The binder covers a patch of a polyketide cyclase from the Terrabacteria group where hydrophobic strand residues lie between loops and a helix rich in acidic side chains. The verdicts here come from computed structures and predicted interface quality, not from measured binding.

Target sequence: MSNELVIEAPEGLPFLDYSREFDAPVKALFRAYTDRELFEQWFGPEGMPLAVHRFDPQTGGGFRYVVQGPDQEWGFHGVYHEVRPDELIIQTYQFEQDPAGGVSLEFQRFEELPDGRSRISVHGISPSVASRDALDGMREGIKDDFDALEKVLARGIPVGA

Starting binder, a 79-residue minibinder: HELTREEIREIFREAKKEFLEEEGEEDDEELDKVLVWAFSYFFMANWRELKGLTREELREVLRDFLRDMYDFVMELRRR

This is the structural model for those sequences.
């Protein structure tokens, strides 16, 4: 019901589209994406060490983080093309251990819903269908991340500061 | 002749279930989530090669992966 992840990888198109609703105001949801301490609480798998090396979620900023695996580090980085408070994040995203996969572009739209609820909708664009197919392997991880985000939001996030 | 993304996921789920049963860890929900996440990264890095394997070859690769990841998680838990 209502707070389920919706995710689609349309055949023959280099898109990965997903959305989810949350029982929290859009300002809290957006802050969970733009405050390092909050971001670190929900993003990435529990039980696998996550290290944030750069986190500058503003227009023209960038990010880099790593997940430590048993055989190698799994690194991700990108730049924030546009960060519009409570509304939109446009960013690039690249998985460092598959350079042939190239750079993806993500449009992350934040929406206020009735009754203090919110939605995020992500339209991801890959350089090719093959590159999108590689990212489709993250489907269960996205669900787990959003489940963790739901828990962070349920604890209450101050807004307006 | 190439494995589909869903076939690879199915073989992973089967291998994971078998591995966890052998280790007596089938009820450890946190471990299960970590193995799924780790597979997601492994898949993303290697799917072009994985799809060209036979099902038996893939099962063997995944057993090795599951062993490595399990040992890593258990080492972290000892600390």
């Amino acid at each position: 019901m209502s707070n389920e992840l919706v995710i689609e990888a349309p055949e023959g198109l280099p898109f990965l589209d997903y959305s989810r609703e949350f029982d929290a105001p859009v300002k809290a949801l957006f802050r969970a994406y733009t405050d390092r301490e909050l971001f670190e609480q929900w993003f990435g798998p529990e039980g696998m060490p996550l290290a944030v090396h750069r986190f500058d979620p503003q227009t023209g900023g960038g990010f880099r983080y790593v997940v430590q695996g048993p055989d190698q580090e799994w690194g991700f980085h990108g730049v924030y093309h546009e960060v519009r408070p409570d509304e939109l994040i446009i960013q690039t995203y690249q998985f460092e251990q598959d350079p042939a996969g190239g750079v993806s572009l993500e449009f992350q739209r934040f929406e206020e819903l009735p009754d203090g609820r919110s939605r995020i909708s992500v339209h991801g664009i890959s350089p090719s269908v093959a590159s999108r197919d590689a990212l489709d392997g993250m489907r269960e991880g996205i669900k787990d991340d959003f489940d963790a985000l739901e828990k962070v939001l349920a604890r209450g996030i101050p807004v307006g500061a | 002749h190439e494995l589909t993304r869903e076939e690879i996921r199915e073989i992973f789920r089967e291998a994971k279930k078998e591995f966890l049963e052998e280790e007596g860890e089938e009820d450890d929900e946190e471990l299960d989530k970590v193995l799924v996440w780790a597979f997601s990264y492994f898949f993303m890095a290697n799917w072009r090669e994985l799809k060209g394997l036979t099902r038996e070859e893939l099962r063997e690769v995944l057993r090795d992966f599951l062993r490595d990841m399990y040992d890593f998680v258990m080492e972290l838990r000892r600390r």

The binder's second helix lies across the patch, flanked by its first and third. Every replacement is in the binder, and each mutant is compared with the baseline, the best design so far.

Q: What do W47F and D68S do to the starting design?

A: The mutant ranks lower. In the second helix, Trp47 packs against the target's Ala130, Asp133 and Ala134, while the smaller Phe reaches only Asp133. In the third, Ser68 removes a charge near the target's Asp71 but loosens contact with Pro70. Lost packing may be the cost.

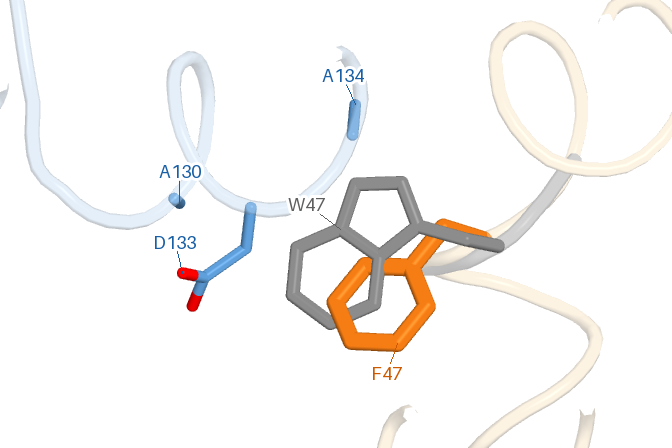
W47F beside target Ala130, Asp133 and Ala134, with the old side chain gray, the new one orange and target residues blue. The close-ups each come from a single predicted structure, whose polar contacts are dashed; a bond that most other predictions lack is treated as absent in the text.

Q: How does R9L fare with R48I?

A: It scores far below the baseline, and the model cannot place it reliably. Arg9, in the first helix, and Arg48, in the second, form salt bridges with the target's Asp136 and Asp98 respectively. Hydrophobic side chains can supply neither.

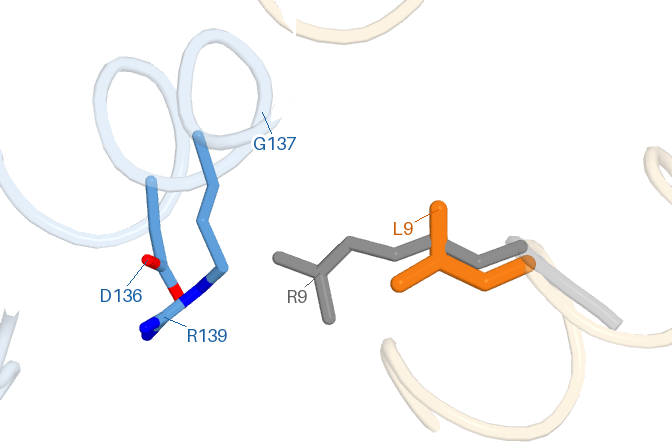
R9L, overlaid on the earlier pose, with target Asp136, Gly137 and Arg139.

Q: What follows from E30Q and Y41F in the second helix?

A: This pair ranks higher and becomes the baseline. Gln30 removes a negative charge near the target's Glu46. Phe41 keeps the tyrosine's contacts with target Val67, Trp74, Phe76 and Met138, exchanging Phe95 for Pro45. Less repulsion could help, as could shedding a hydroxyl in a greasy pocket.

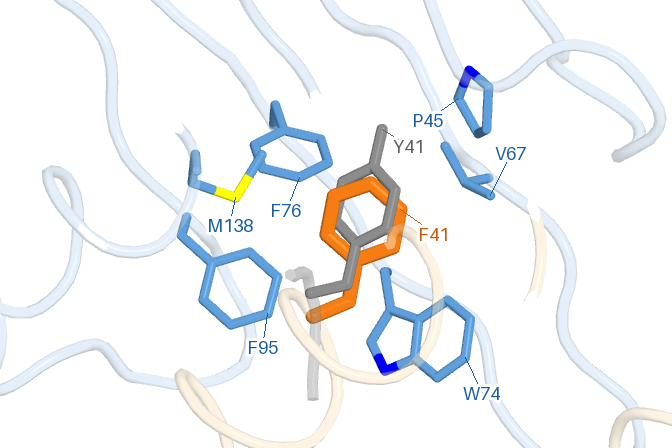
Y41F among target Pro45, Val67, Trp74, Phe76, Phe95 and Met138.

Q: Do K16M and V34T make a difference?

A: The mutant ranks about level, so neither is kept. Binder position 16 has no lasting target contact either way. Thr34 packs on the target's Gly47 and Met48 as valine does and adds a hydrogen bond to the Glu46 backbone, without evident benefit.

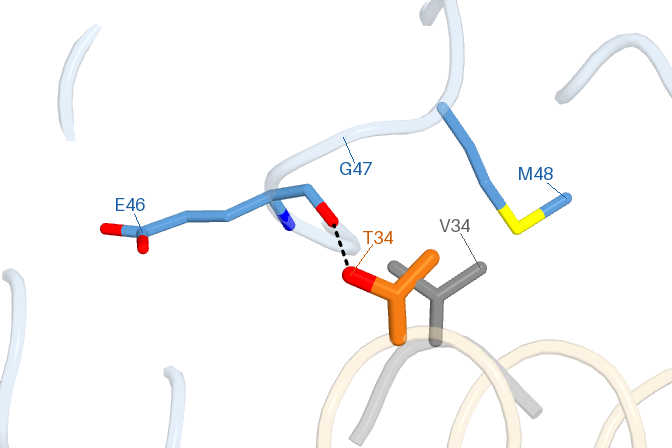
V34T next to target Glu46, Gly47 and Met48.

Q: What about R48M with L76M?

A: The ranking is essentially unchanged, and the baseline stays. Met48 gives up the binder's salt bridge to target Asp98, while Met76, in the third helix, rests on target Pro49 as leucine does. That bridge appears dispensable here.

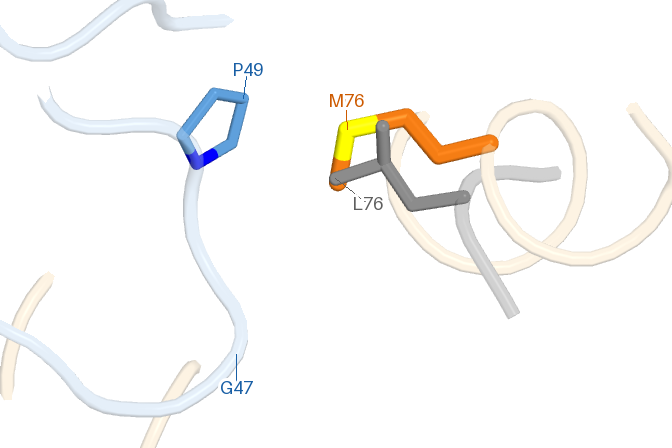
L76M with target Gly47 and Pro49.

Q: Where do R9M, F41L, A45L and M69Q leave the design?

A: They rank far lower. Met9 only grazes the target, as Arg9 does in this baseline. Leu41 loses the target's Pro45 and Val67 while gaining Phe95, the bulkier Leu45 reaches Gln97 as well as Phe95, and polar Gln69 loses target Met48. Disturbed hydrophobic packing is a plausible cause.

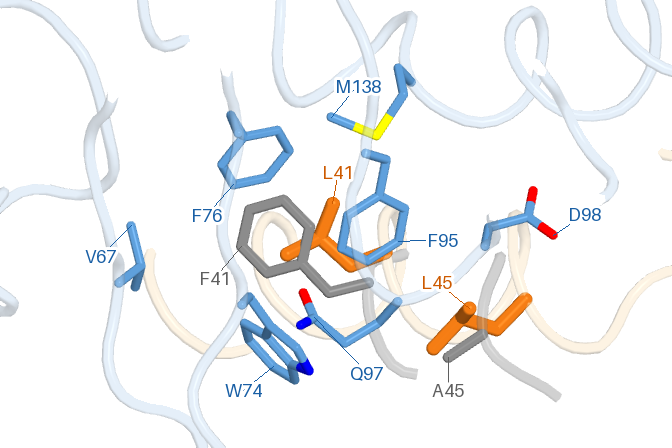
F41L and A45L near target Val67, Trp74, Phe76, Phe95, Gln97 and Met138.

Q: What happens when V34T is paired with D68S?

A: The mutant scores above the baseline, and both replacements carry forward. Thr34 again bonds to the target's Glu46 backbone, and Ser68 removes the like charge beside target Asp71. Since V34T brings no gain alongside K16M, charge relief may matter more, though neither replacement is tested alone.

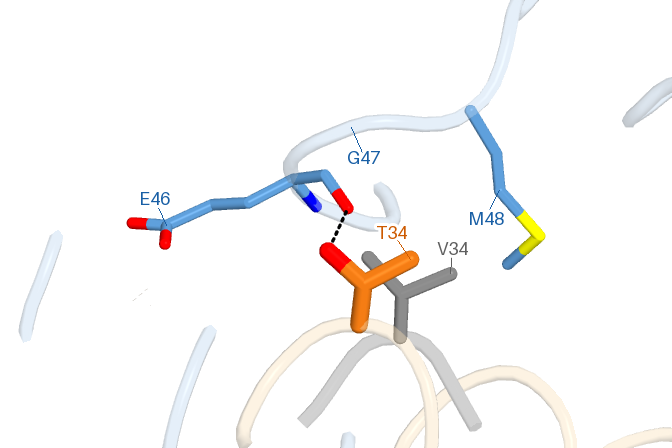
V34T against target Glu46, Gly47 and Met48.

Q: How do R5D and F41H compare?

A: They score far below the baseline, with no dependable binding pose. Arg5, in the first helix, pairs with the target's Asp133 and Asp136, which aspartate would be expected to repel. His41 would bring a polar ring into the hydrophobic pocket that Phe41 fills.

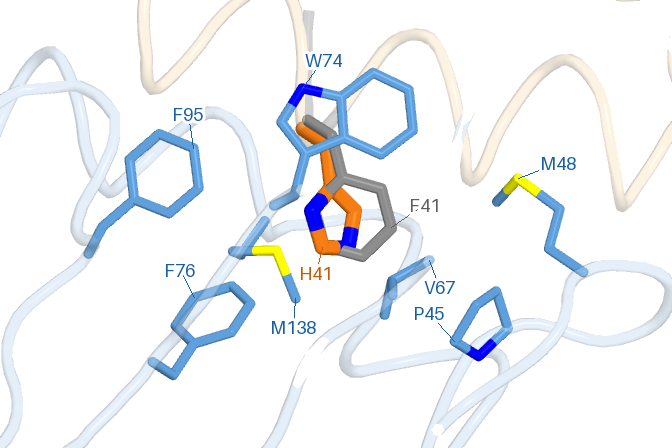
F41H, overlaid on the earlier pose, with target Pro45, Val67, Trp74 and Phe76.

Q: What comes of R9L, Q30R, F43V and A45I?

A: The mutant ranks far lower, and its placement is uncertain. Leu9 cannot keep arginine's bridge to target Asp136, and Arg30 replaces a glutamine that only brushes Glu46. Val43 shrinks a side chain lying on the target's Ala134 and Gly137, while Ile45 enlarges one against Phe95. Both mutants carrying R9L lose their pose, which casts suspicion on it without isolating it.

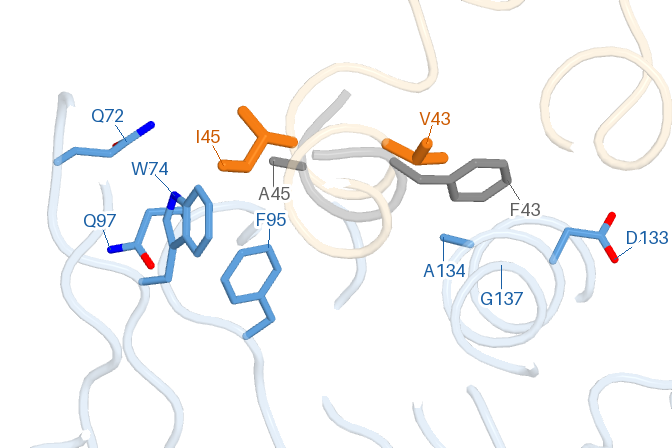
A45I and F43V with target Trp74, Phe95, Gln97, Ala134 and Gly137.

Q: What is the effect of W47N, S68I, F72Y and L76W?

A: Together they rank lower. Along the third helix, Ile68 packs on target Pro70, Tyr72 adds a hydrogen bond to the Gln68 backbone, and Trp76 reaches Gly47 besides Pro49. Asn47, however, largely abandons tryptophan's packing on target Asp133 and Ala134, which may outweigh those additions.

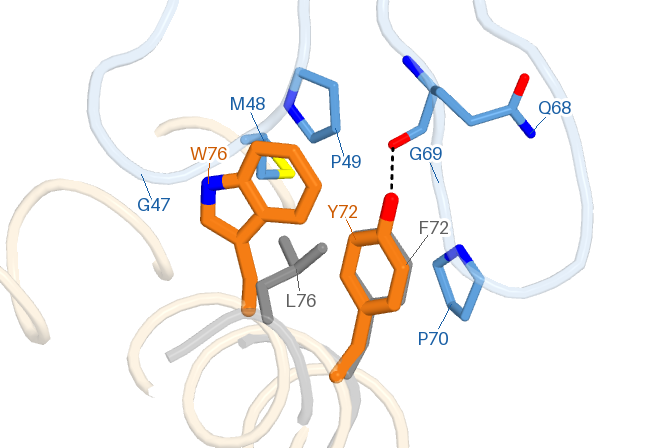
F72Y and L76W with target Gly47, Pro49, Gln68, Gly69 and Pro70.

Q: And F43Q with R48Y?

A: This mutant falls far below the baseline. Gln43 loses phenylalanine's hold on the target's Ala134 and Gly137, and Tyr48 drops the Asp98 bridge and scarcely reaches Ala100. The binder's Arg5 also loses its bridge to Asp133. Because the R48M mutant tolerates losing the Asp98 bridge, F43Q is the likelier culprit.

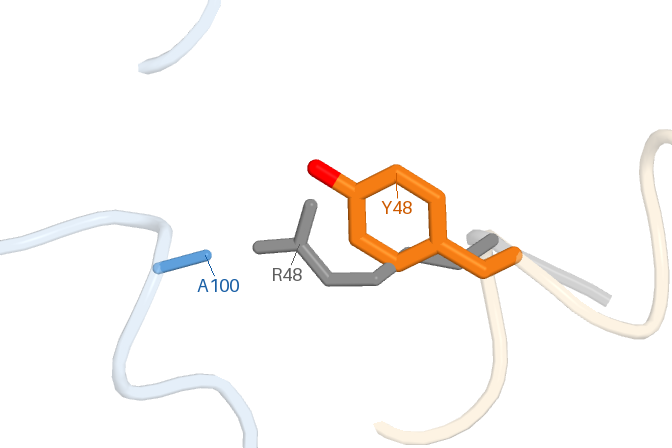
R48Y near target Ala100, with the old binder laid onto the new pose.

Q: What do A38E and V73E do?

A: The design ranks lower. Ala38 lightly touches the target's Met48 and Trp74, whereas Glu38 presses a charged side chain against Met48. Binder position 73 makes no steady contact either way. The binder's Met69 and Phe72 lose target Met48 and Pro49 respectively, suggesting that glutamate crowds this loop.

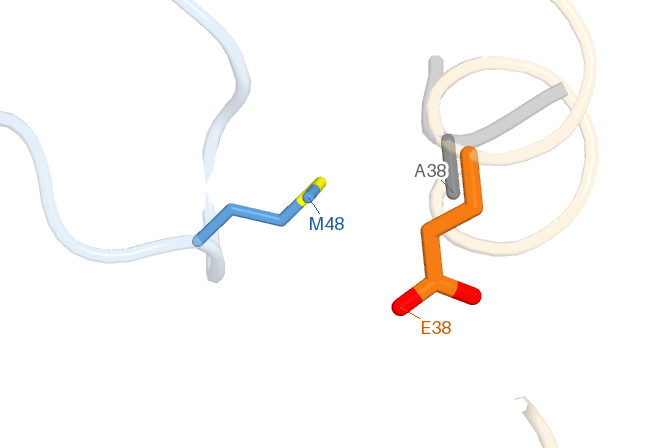
A38E against target Met48.

Q: How do R5K, K33Y, F41Y and F72Q fare?

A: They score far below the baseline and yield no trustworthy pose. Lys5 keeps the charge facing target Asp133 and Asp136, but Tyr33 removes one near Glu46 and Asp144. Tyr41 restores the pocket hydroxyl, and Gln72 removes the ring lying on target Pro49 and Gln68 through Pro70. The starting design docks with Tyr41, so that replacement alone seems an unlikely explanation.

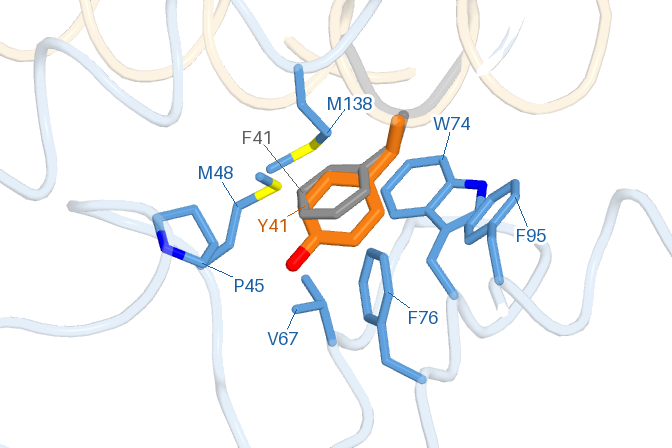
F41Y, overlaid on the earlier pose, with target Pro45, Val67, Trp74 and Phe76.

Q: What results from E6K, R13E, W37N and A38G?

A: The mutant ranks higher, and all four enter the baseline. Binder positions 6 and 13 have no steady target contacts, and Gly38 touches as lightly as alanine. Asn37 gives up tryptophan's broad packing, including target Met138, Gly141, Asp144 and Asp145, but keeps Pro45 and bonds to the Glu46 backbone.

Meanwhile the binder's Lys33 gains salt bridges to Glu46 and Asp144, and its Arg9 switches from Asp136 to Glu140. Removing bulk may allow this polar network to form.

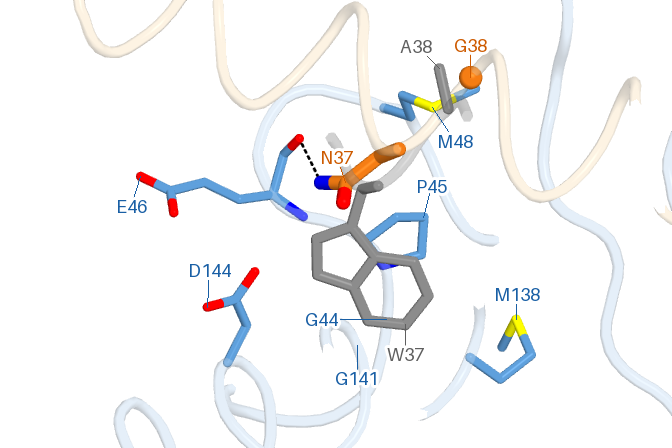
W37N and A38G with target Pro45, Glu46, Met48, Met138, Gly141 and Asp144.

Q: What about F41V with L76R?

A: It ranks far lower. Val41 touches only the target's Trp74 and Phe95, losing Pro45, Met48, Val67, Phe76 and Met138, while Arg76 still packs on Pro49. Valine is probably too short to fill the pocket.

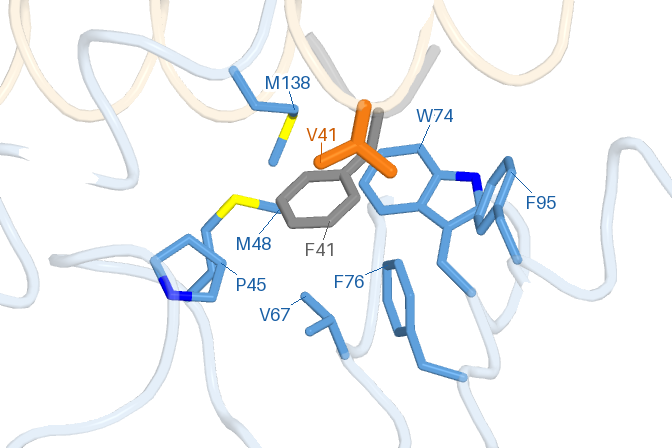
F41V among target Pro45, Met48, Val67, Trp74, Phe76, Phe95 and Met138.

Q: How does Q30K perform with F41L?

A: The pair scores below the baseline. Lys30 loses glutamine's hydrogen bond to target Glu46, despite its complementary charge, and the binder's Asn37 loses its bond too. Leu41 retains much of the pocket but misses target Pro45 and Met138. Either change could be responsible.

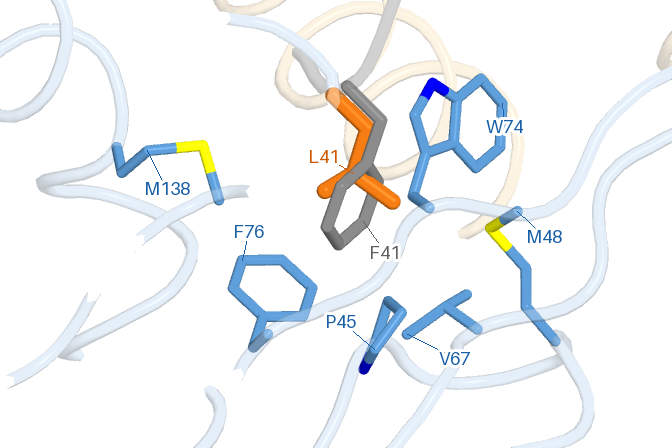
F41L with target Pro45, Met48, Val67, Trp74, Phe76 and Met138.

Q: What do R48P and L76R bring?

A: The mutant ranks lower. Pro48 loses the target's Asp98 and Ala100, while Arg76 stays on Pro49. Binder residues Arg9, Asn37 and Met44 also shed contacts, perhaps because proline distorts the second helix. L76R appears in the F41V mutant too, whose larger drop points toward the valine.

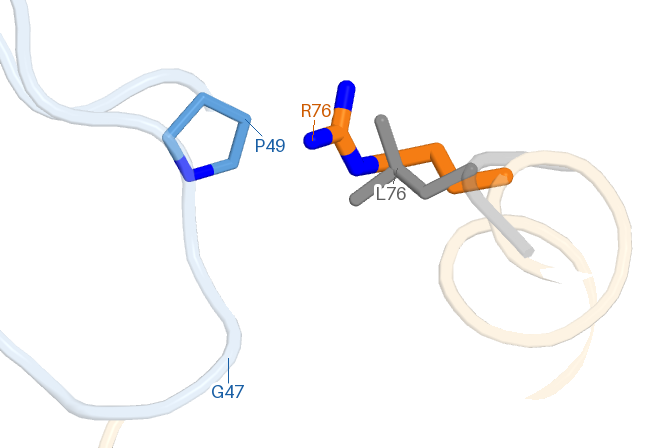
L76R beside target Gly47 and Pro49.

The best design overall carries E6K, R13E, E30Q, V34T, W37N, A38G, Y41F and D68S. It ranks far higher than the start, and its interface is predicted with confidence.

Final sequence: HELTRKEIREIFEEAKKEFLEEEGEEDDEQLDKTLVNGFSFFFMANWRELKGLTREELREVLRDFLRSMYDFVMELRRR

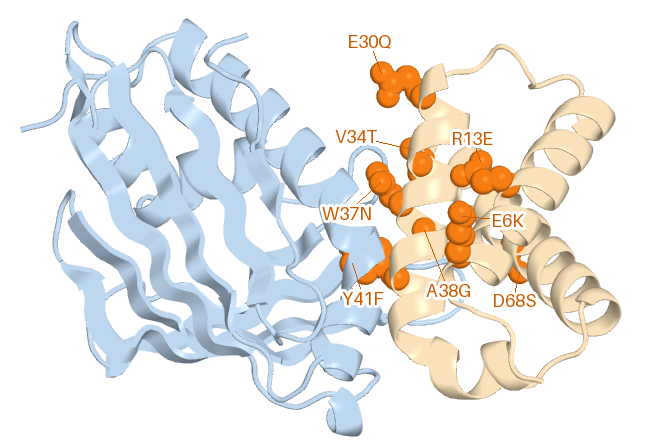
The final complex, with the target pale blue, the binder pale orange and side chains that differ from the start as orange spheres.

The predictions favor a hydrophobic center on the binder's second helix. Phe41 fills the pocket around target Val67, Trp74, Phe76 and Met138, with Met44 and a small Ala45 against Phe95. Phe43 and Trp47 cover target Ala134, while Met69, Phe72 and Leu76 cover the loops bearing Pro49 and Pro70.

Around this center, they favor partners for the target's acidic rim: Arg5 by Asp133, Arg9 by Glu140, and Lys33 between Glu46 and Asp144. Neutral polar side chains at binder positions 30, 34 and 37 hydrogen-bond to Glu46, and the bridge from Arg48 looks optional.

Judging from these combined replacements, the things to avoid are acids at binder positions 5, 30, 38 and 68, smaller or more polar residues at 41, 43 and 47, leucine at 9, and proline at 48.